Interviewer: The surface our nanobody covers is a patch of helices and strands, mixing charged and aromatic side chains, on a bacterial class I SAM-dependent methyltransferase.

The target sequence is: MQFSEILIASYENHARERESSASNEFKEQEKHEFQKYLRSERRNTILELGCGPGHDARSFQEQGFQILAIDAAPTMVQLAKQKGVNARILDCYDLDQMVETFDAVYSMNCLLHIPQNDILHILDLISARLNEGGLLYLGLWGGEDFEGIWEKDRYEPKRFFSFRKTETLLSVVHQSFEVEYFRRIEAQKSMFFNSLISRKR

The starting binder is: QVQLVESGGGLVQPGGSLRLSCAASGFTFSDYIMTWVRQAPGKGPEWIALIFDDGDTLRTDSTKGRFTISRDNAKNTLYLQMTSLKPEDTALYYCAKLRESVDDRQYRGPGTQVTVSS

Predicted structure:
Amino acid sequence: MQFSEILIASYENHARERESSASNEFKEQEKHEFQKYLRSERRNTILELGCGPGHDARSFQEQGFQILAIDAAPTMVQLAKQKGVNARILDCYDLDQMVETFDAVYSMNCLLHIPQNDILHILDLISARLNEGGLLYLGLWGGEDFEGIWEKDRYEPKRFFSFRKTETLLSVVHQSFEVEYFRRIEAQKSMFFNSLISRKR
Amino acid sequence: QVQLVESGGGLVQPGGSLRLSCAASGFTFSDYIMTWVRQAPGKGPEWIALIFDDGDTLRTDSTKGRFTISRDNAKNTLYLQMTSLKPEDTALYYCAKLRESVDDRQYRGPGTQVTVSS
């Protein structure tokens, strides 16, 4: 299984726009919380899923972490490499092709593209990439449960999303992980951002 | 030192009710998100419910309408009210304190056994 060619094409079409976009302040705050979390436990090696143009990966490197960043979109990986990021073209569905393991996995707005039928499988693949006691960061937009092509999406082609209620997200994460940190940030009507740090069982 | 101690488990008949308690000490209880999780023999853990510091709650769909999480901040106690109990609710139930920040520690209690059987 793989991310759809349509989803990848959408990110390819918008890669340059995404590279020049400013990050949301609350997302930067949550990234900094995760960095502090890792430092407090002396965790150093990180896999980033869906790295896009590499802004977060670069931030981790500047803070002294050893990061491998993956994205399924070749242009995103190219942009990340241009920032000096250790980046690789890889679909998160293909994580079982990796032999490397990491102290942590960081995923910001990536797994909302994984259908509900696949999310437990992907979380298992992530768990297999983690060293004992390893940490997973998930940052995801959510709200009511919704799955399909997002008609209000500004990207072309429009992207597939699986937006999850917080209860749904917590239930699936707890299958392979234990949630240790959770914040829900309300940014818009009926839309909020779920930020979780969880530990591999 | 943080302590979480669950109580209120036991043997109950199908259709019965139990109220689980989690006594908390060693931290400012009212500042923290608290959770209930259960683990049946031979199965992975299942998240049941979460209560925010402001009293808002979230519940898993499988026990929705039967289990209610609540807190009494004056007594530093978390509760799980369980009704209409079924044999499949048989599990070890434990509470957990989530971190407020990374300078904090996550803790879970040892759990209390709930057995639903005729």

How do they meet?

Designer: Numbering sequentially along each chain, binder Trp47 and CDR2 cover the region around target Glu167 and Phe182, while CDR3 reaches target Tyr37, Glu178 and Glu180. All structures and binding effects here are computed predictions, not experimental observations. Each design is compared with the reference, the best so far.

Interviewer: What does Leu98Phe/Val102Thr do in CDR3?

Designer: It underperforms in silico. In the reference, binder Leu98 rests against target Glu180, and binder Val102 against target Lys36 and Tyr37. The variant has no reliable pose to show which substitution matters.

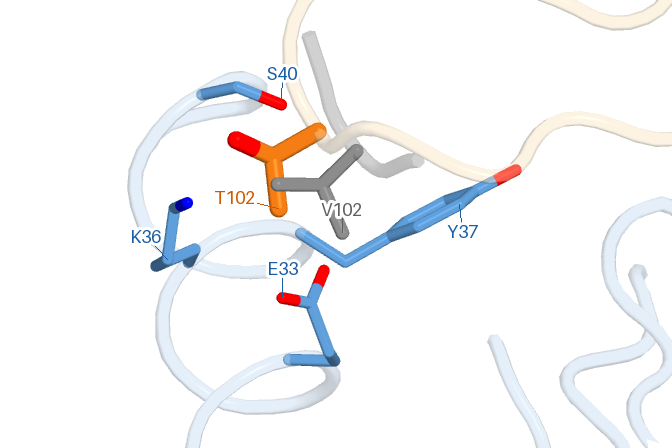
Val102Thr is shown with target Lys36 and Tyr37, with the old side chain gray, the new one orange and target residues blue. These views use one predicted model apiece and draw its polar contacts as dashes; only those that persist from model to model count as bonds in the text.

Interviewer: And Val102Pro/Gln106Asp?

Designer: This pair is predicted to impair binding. Binder Gln106 hydrogen-bonds to target Glu178 and lies against Glu180. Aspartate might be repelled there, though its placement is uncertain.

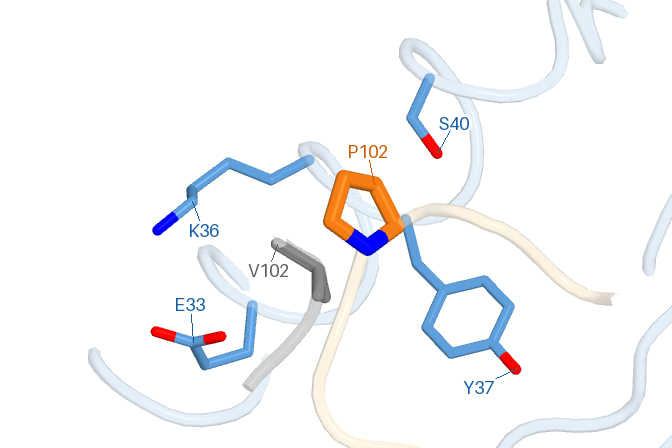
Val102Pro is overlaid on the reference pose, with target Lys36 and Tyr37.

Interviewer: What about Ile33Leu/Leu98Val?

Designer: It is expected to reduce affinity. Binder Ile33, in CDR1, only grazes target Phe182. The shorter valine may lose leucine's contact with target Glu180, but no dependable pose confirms that.

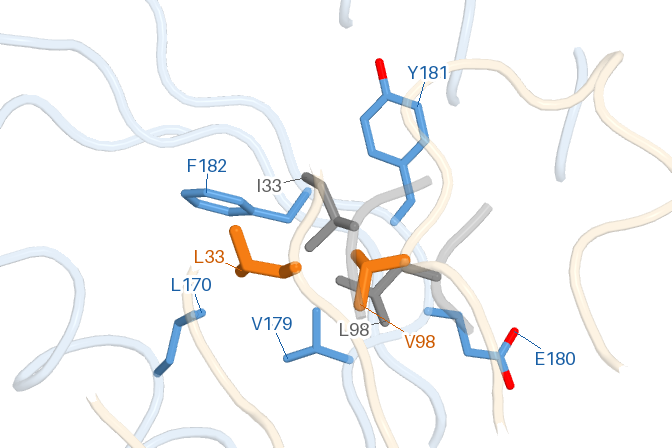
Ile33Leu/Leu98Val appears with target Glu180 and Phe182.

Interviewer: How does Ile33Phe/Ser101Trp fare?

Designer: It is predicted to be harmful. Both original residues are peripheral, with binder Ser101 just brushing target Glu33 and Tyr181. Large rings may fit poorly, although their contacts are unresolved.

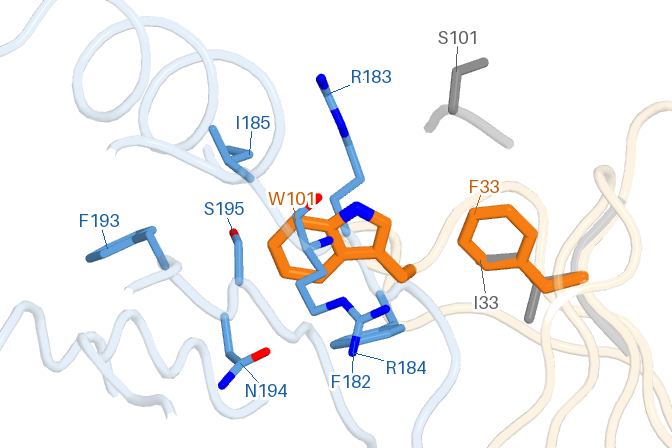
Ile33Phe/Ser101Trp is laid onto the reference pose, with target Phe182 and Arg184.

Interviewer: And Asp56Ser/Leu58Ile/Val102Asn?

Designer: That design underperforms in silico. In CDR2, Asp56 scarcely reaches target Arg184, while binder Leu58 sits on target Thr166 and Glu167. Altering both 58 and 102 could disturb two packing sites, but the new arrangement is unclear.

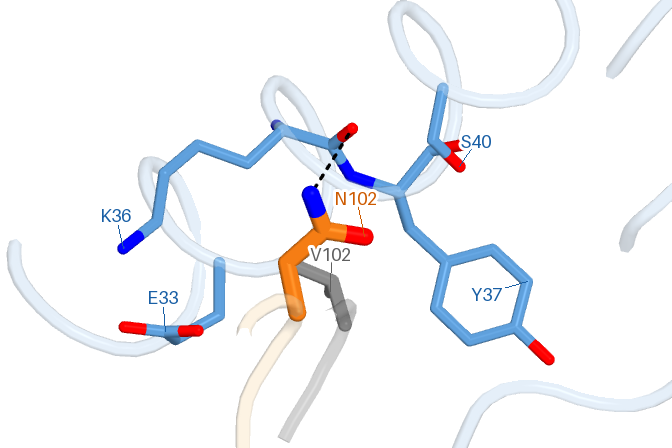
Val102Asn is shown with target Lys36 and Tyr37.

Interviewer: What happens with Arg59Asn/Arg99Tyr/Ser101Lys?

Designer: Affinity is expected to fall. Binder Arg59 hardly meets target Glu167, but binder Arg99 packs against and hydrogen-bonds to target Tyr37, and pairs backbones with Glu180. Losing that arginine may be costly, though the variant cannot be placed reliably.

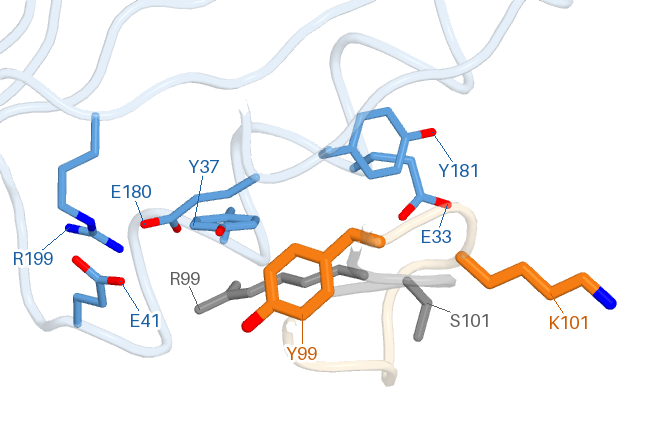
Arg99Tyr/Ser101Lys appears with target Glu33, Tyr37 and Glu180.

Interviewer: How about Leu58Phe/Val102Ile?

Designer: It is predicted to impair binding. Both side chains stay hydrophobic but grow, perhaps upsetting the fit against target Thr166 and Tyr37, respectively. No trustworthy pose settles this.

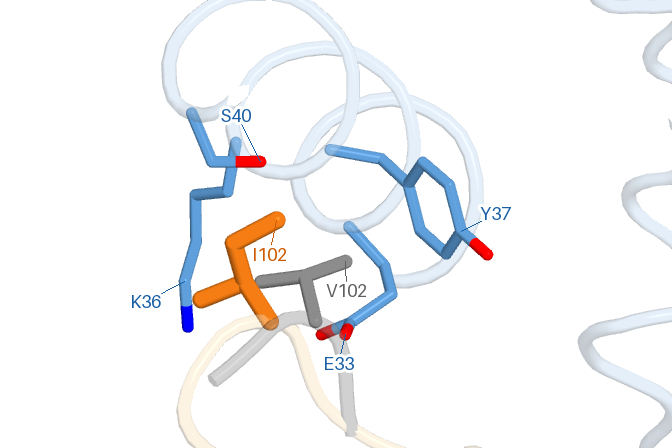
Val102Ile is drawn with target Lys36 and Tyr37.

Interviewer: And Ile33Met/Leu58Arg/Val102Leu?

Designer: The combination is predicted to be harmful. Arginine could in principle pair with target Glu167, which binder Leu58 touches, but the new contacts are too uncertain to explain the result.

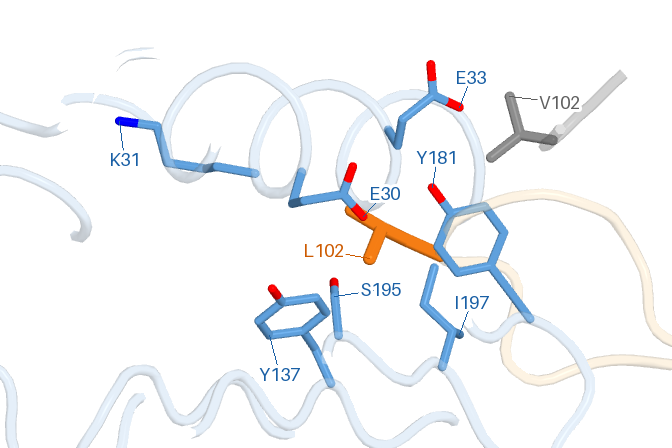
Val102Leu is superimposed on the reference pose, with target Glu33 and Tyr181.

Interviewer: What does Leu98Arg/Arg99Trp give?

Designer: It underperforms in silico, so the starting binder remains the reference. Two neighbors that engage target Glu180 change together, possibly unsettling CDR3, and no clear pose emerges.

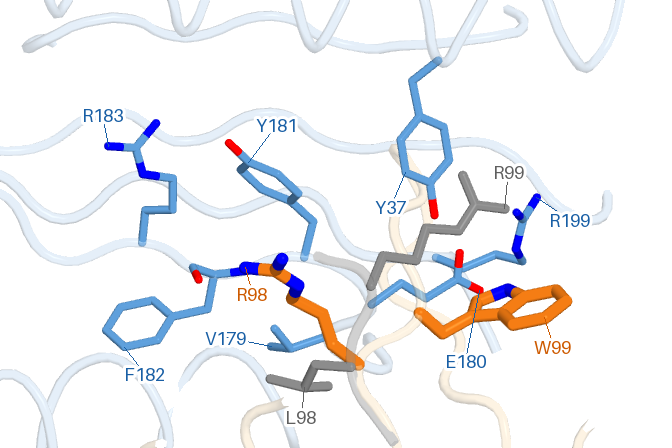
Leu98Arg/Arg99Trp is overlaid on the reference pose, with target Tyr37 and Glu180.

Interviewer: And Val102Ala/Gln106Pro?

Designer: This is predicted to improve binding and becomes the reference. Binder Ala102 keeps valine's contact with target Lys36, loses packing on Tyr37, and hydrogen-bonds through its backbone to target Glu33. Binder Pro106 stays against target Glu180 but gives up the bond to Glu178. The smaller alanine may let the loop settle closer, though neither substitution is isolated.

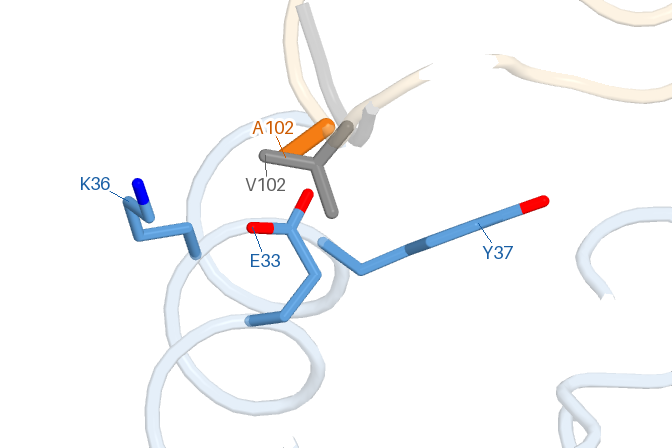
Val102Ala appears with target Glu33, Lys36 and Tyr37.

Interviewer: From there, what about Leu50Tyr/Glu100Arg/Pro106Lys?

Designer: It is expected to enhance affinity greatly, and all three carry forward. Binder Tyr50 keeps leucine's contact with target Phe182, adding packing on Leu170 and a hydrogen bond to His174. Binder Lys106 adds a salt bridge to target Glu178 and a bond to Val179's backbone, while binder Arg99 gains a salt bridge to target Glu180.

In exchange, binder position 100 loses a backbone hydrogen bond to target Arg183 and merely skims Tyr181, and binder Trp47 and Thr60 lose contacts with target Ser171. Added positive charge plausibly suits this acidic strand, but the credit cannot be divided.

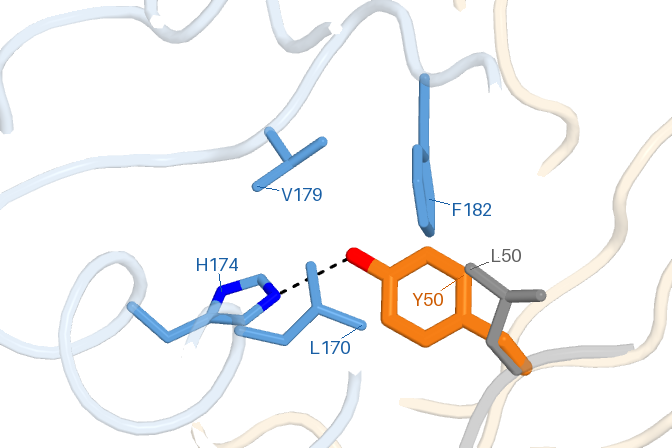
Leu50Tyr is shown with target Leu170, His174 and Phe182.

Interviewer: How does Arg100Phe/Lys106Leu compare?

Designer: It is predicted to be very harmful. The pose is uncertain, but two positive charges disappear, and leucine cannot reproduce lysine's salt bridge to target Glu178, which may contribute.

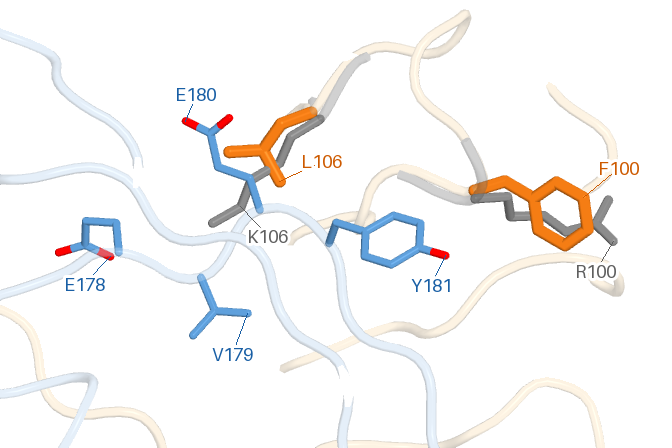
Arg100Phe/Lys106Leu appears with target Glu178, Glu180 and Tyr181.

Interviewer: And Tyr50Phe/Arg100His/Ser101Gly?

Designer: It underperforms badly in silico. Binder Phe50 still touches target Leu170, His174 and Phe182 but lacks tyrosine's hydrogen bond. Binder positions 100 and 101 remain marginal. These modest contact changes hardly explain the drop, so lost charge or glycine's flexibility may matter.

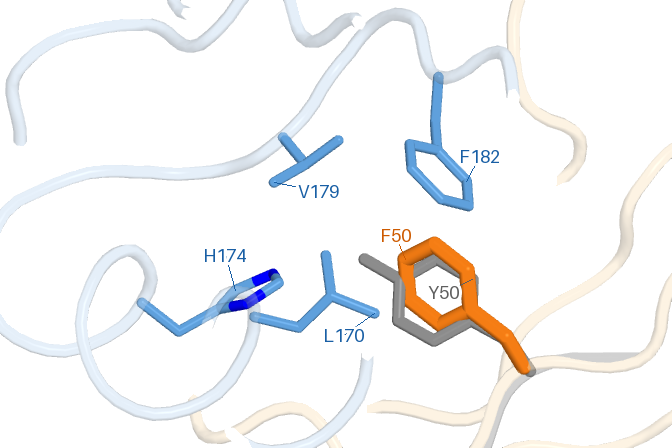
Tyr50Phe is drawn with target Leu170, His174 and Phe182.

Interviewer: What about Tyr50Leu/Lys106His?

Designer: It outperforms the reference in silico and replaces it. Binder His106 trades the salt bridge for a hydrogen bond and packing against target Glu178, still touching Glu180. Binder Leu50 retains only target Phe182, so the bond to His174 appears dispensable. Binder Trp47 regains target Glu167 and Ser171, and binder Leu98 takes over from Arg99 in packing against target Glu180, suggesting a better overall fit.

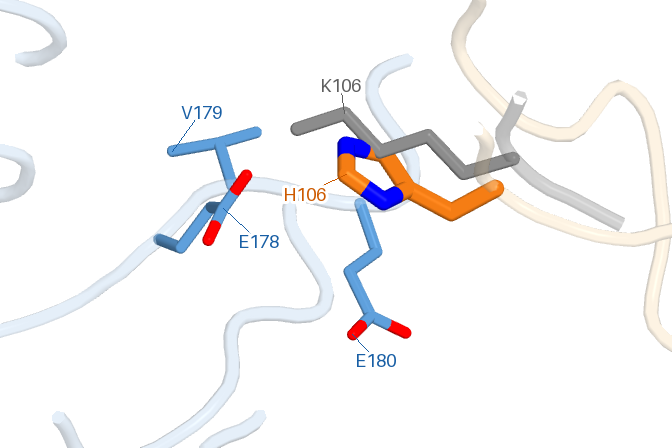
Lys106His is shown with target Glu178, Val179 and Glu180.

Interviewer: And Leu98Lys/Ala102Trp?

Designer: It is expected to reduce affinity sharply. Binder Lys98 leaves target Glu180 for Val179, bonding to its backbone. Binder Trp102 keeps alanine's contacts and adds packing on target Glu33 and Ser40. The contacts alone do not explain the loss, though burying lysine or accommodating tryptophan may be costly.

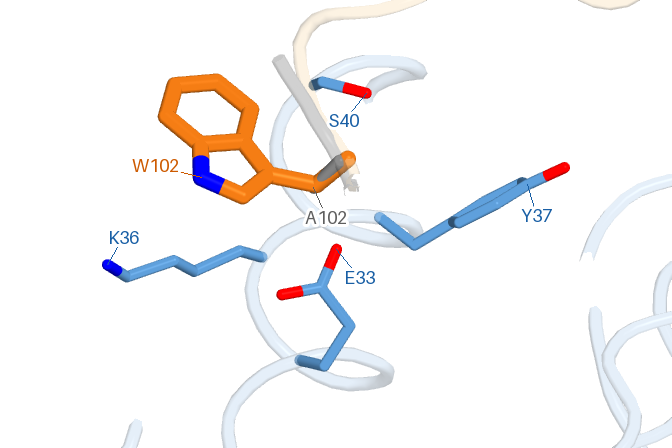
Ala102Trp appears with target Glu33, Lys36, Tyr37 and Ser40.

Interviewer: Which design ranks highest overall?

Designer: The one carrying Glu100Arg/Val102Ala/Gln106His relative to the start. It is predicted to bind far better, with a confidently modelled interface.

Its sequence is: QVQLVESGGGLVQPGGSLRLSCAASGFTFSDYIMTWVRQAPGKGPEWIALIFDDGDTLRTDSTKGRFTISRDNAKNTLYLQMTSLKPEDTALYYCAKLRRSADDRHYRGPGTQVTVSS

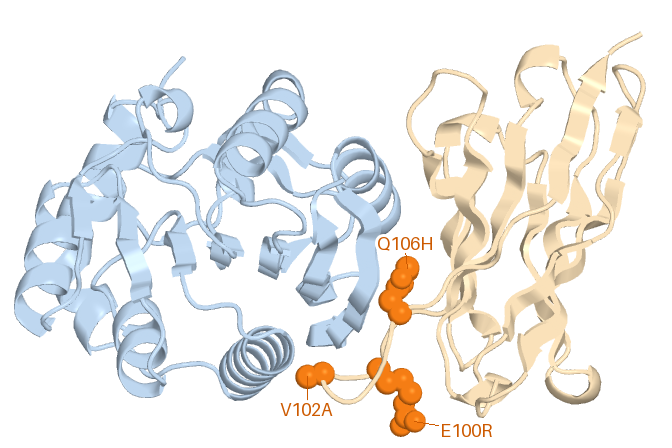
The whole complex shows the target in pale blue and the binder in pale orange, with Glu100Arg/Val102Ala/Gln106His as orange spheres.

Interviewer: So what does this target want from a binder?

Designer: The predictions favor hydrophobic packing from binder Trp47 on the target helix around Leu170, binder Leu50 and Phe52 on target Phe182, and binder Leu58 on target Thr166 and Glu167.

In CDR3, they favor Leu98 against target Glu180, and binder Arg99 bonding to target Tyr37 and forming salt bridges with Glu41 and Glu180. A small alanine at binder position 102 suits the helix bearing target Glu33 and Lys36. Target Glu178 is met by a hydrogen-bonding histidine at binder position 106 and a salt bridge from binder Arg108. Binder Arg100 may contribute charge more than contact.

Designs that replace binder Leu58, Leu98 or Arg99, enlarge position 102, or put aspartate or leucine at 106 all rank lower. Those are the changes to avoid, with the caution that each comes alongside other substitutions.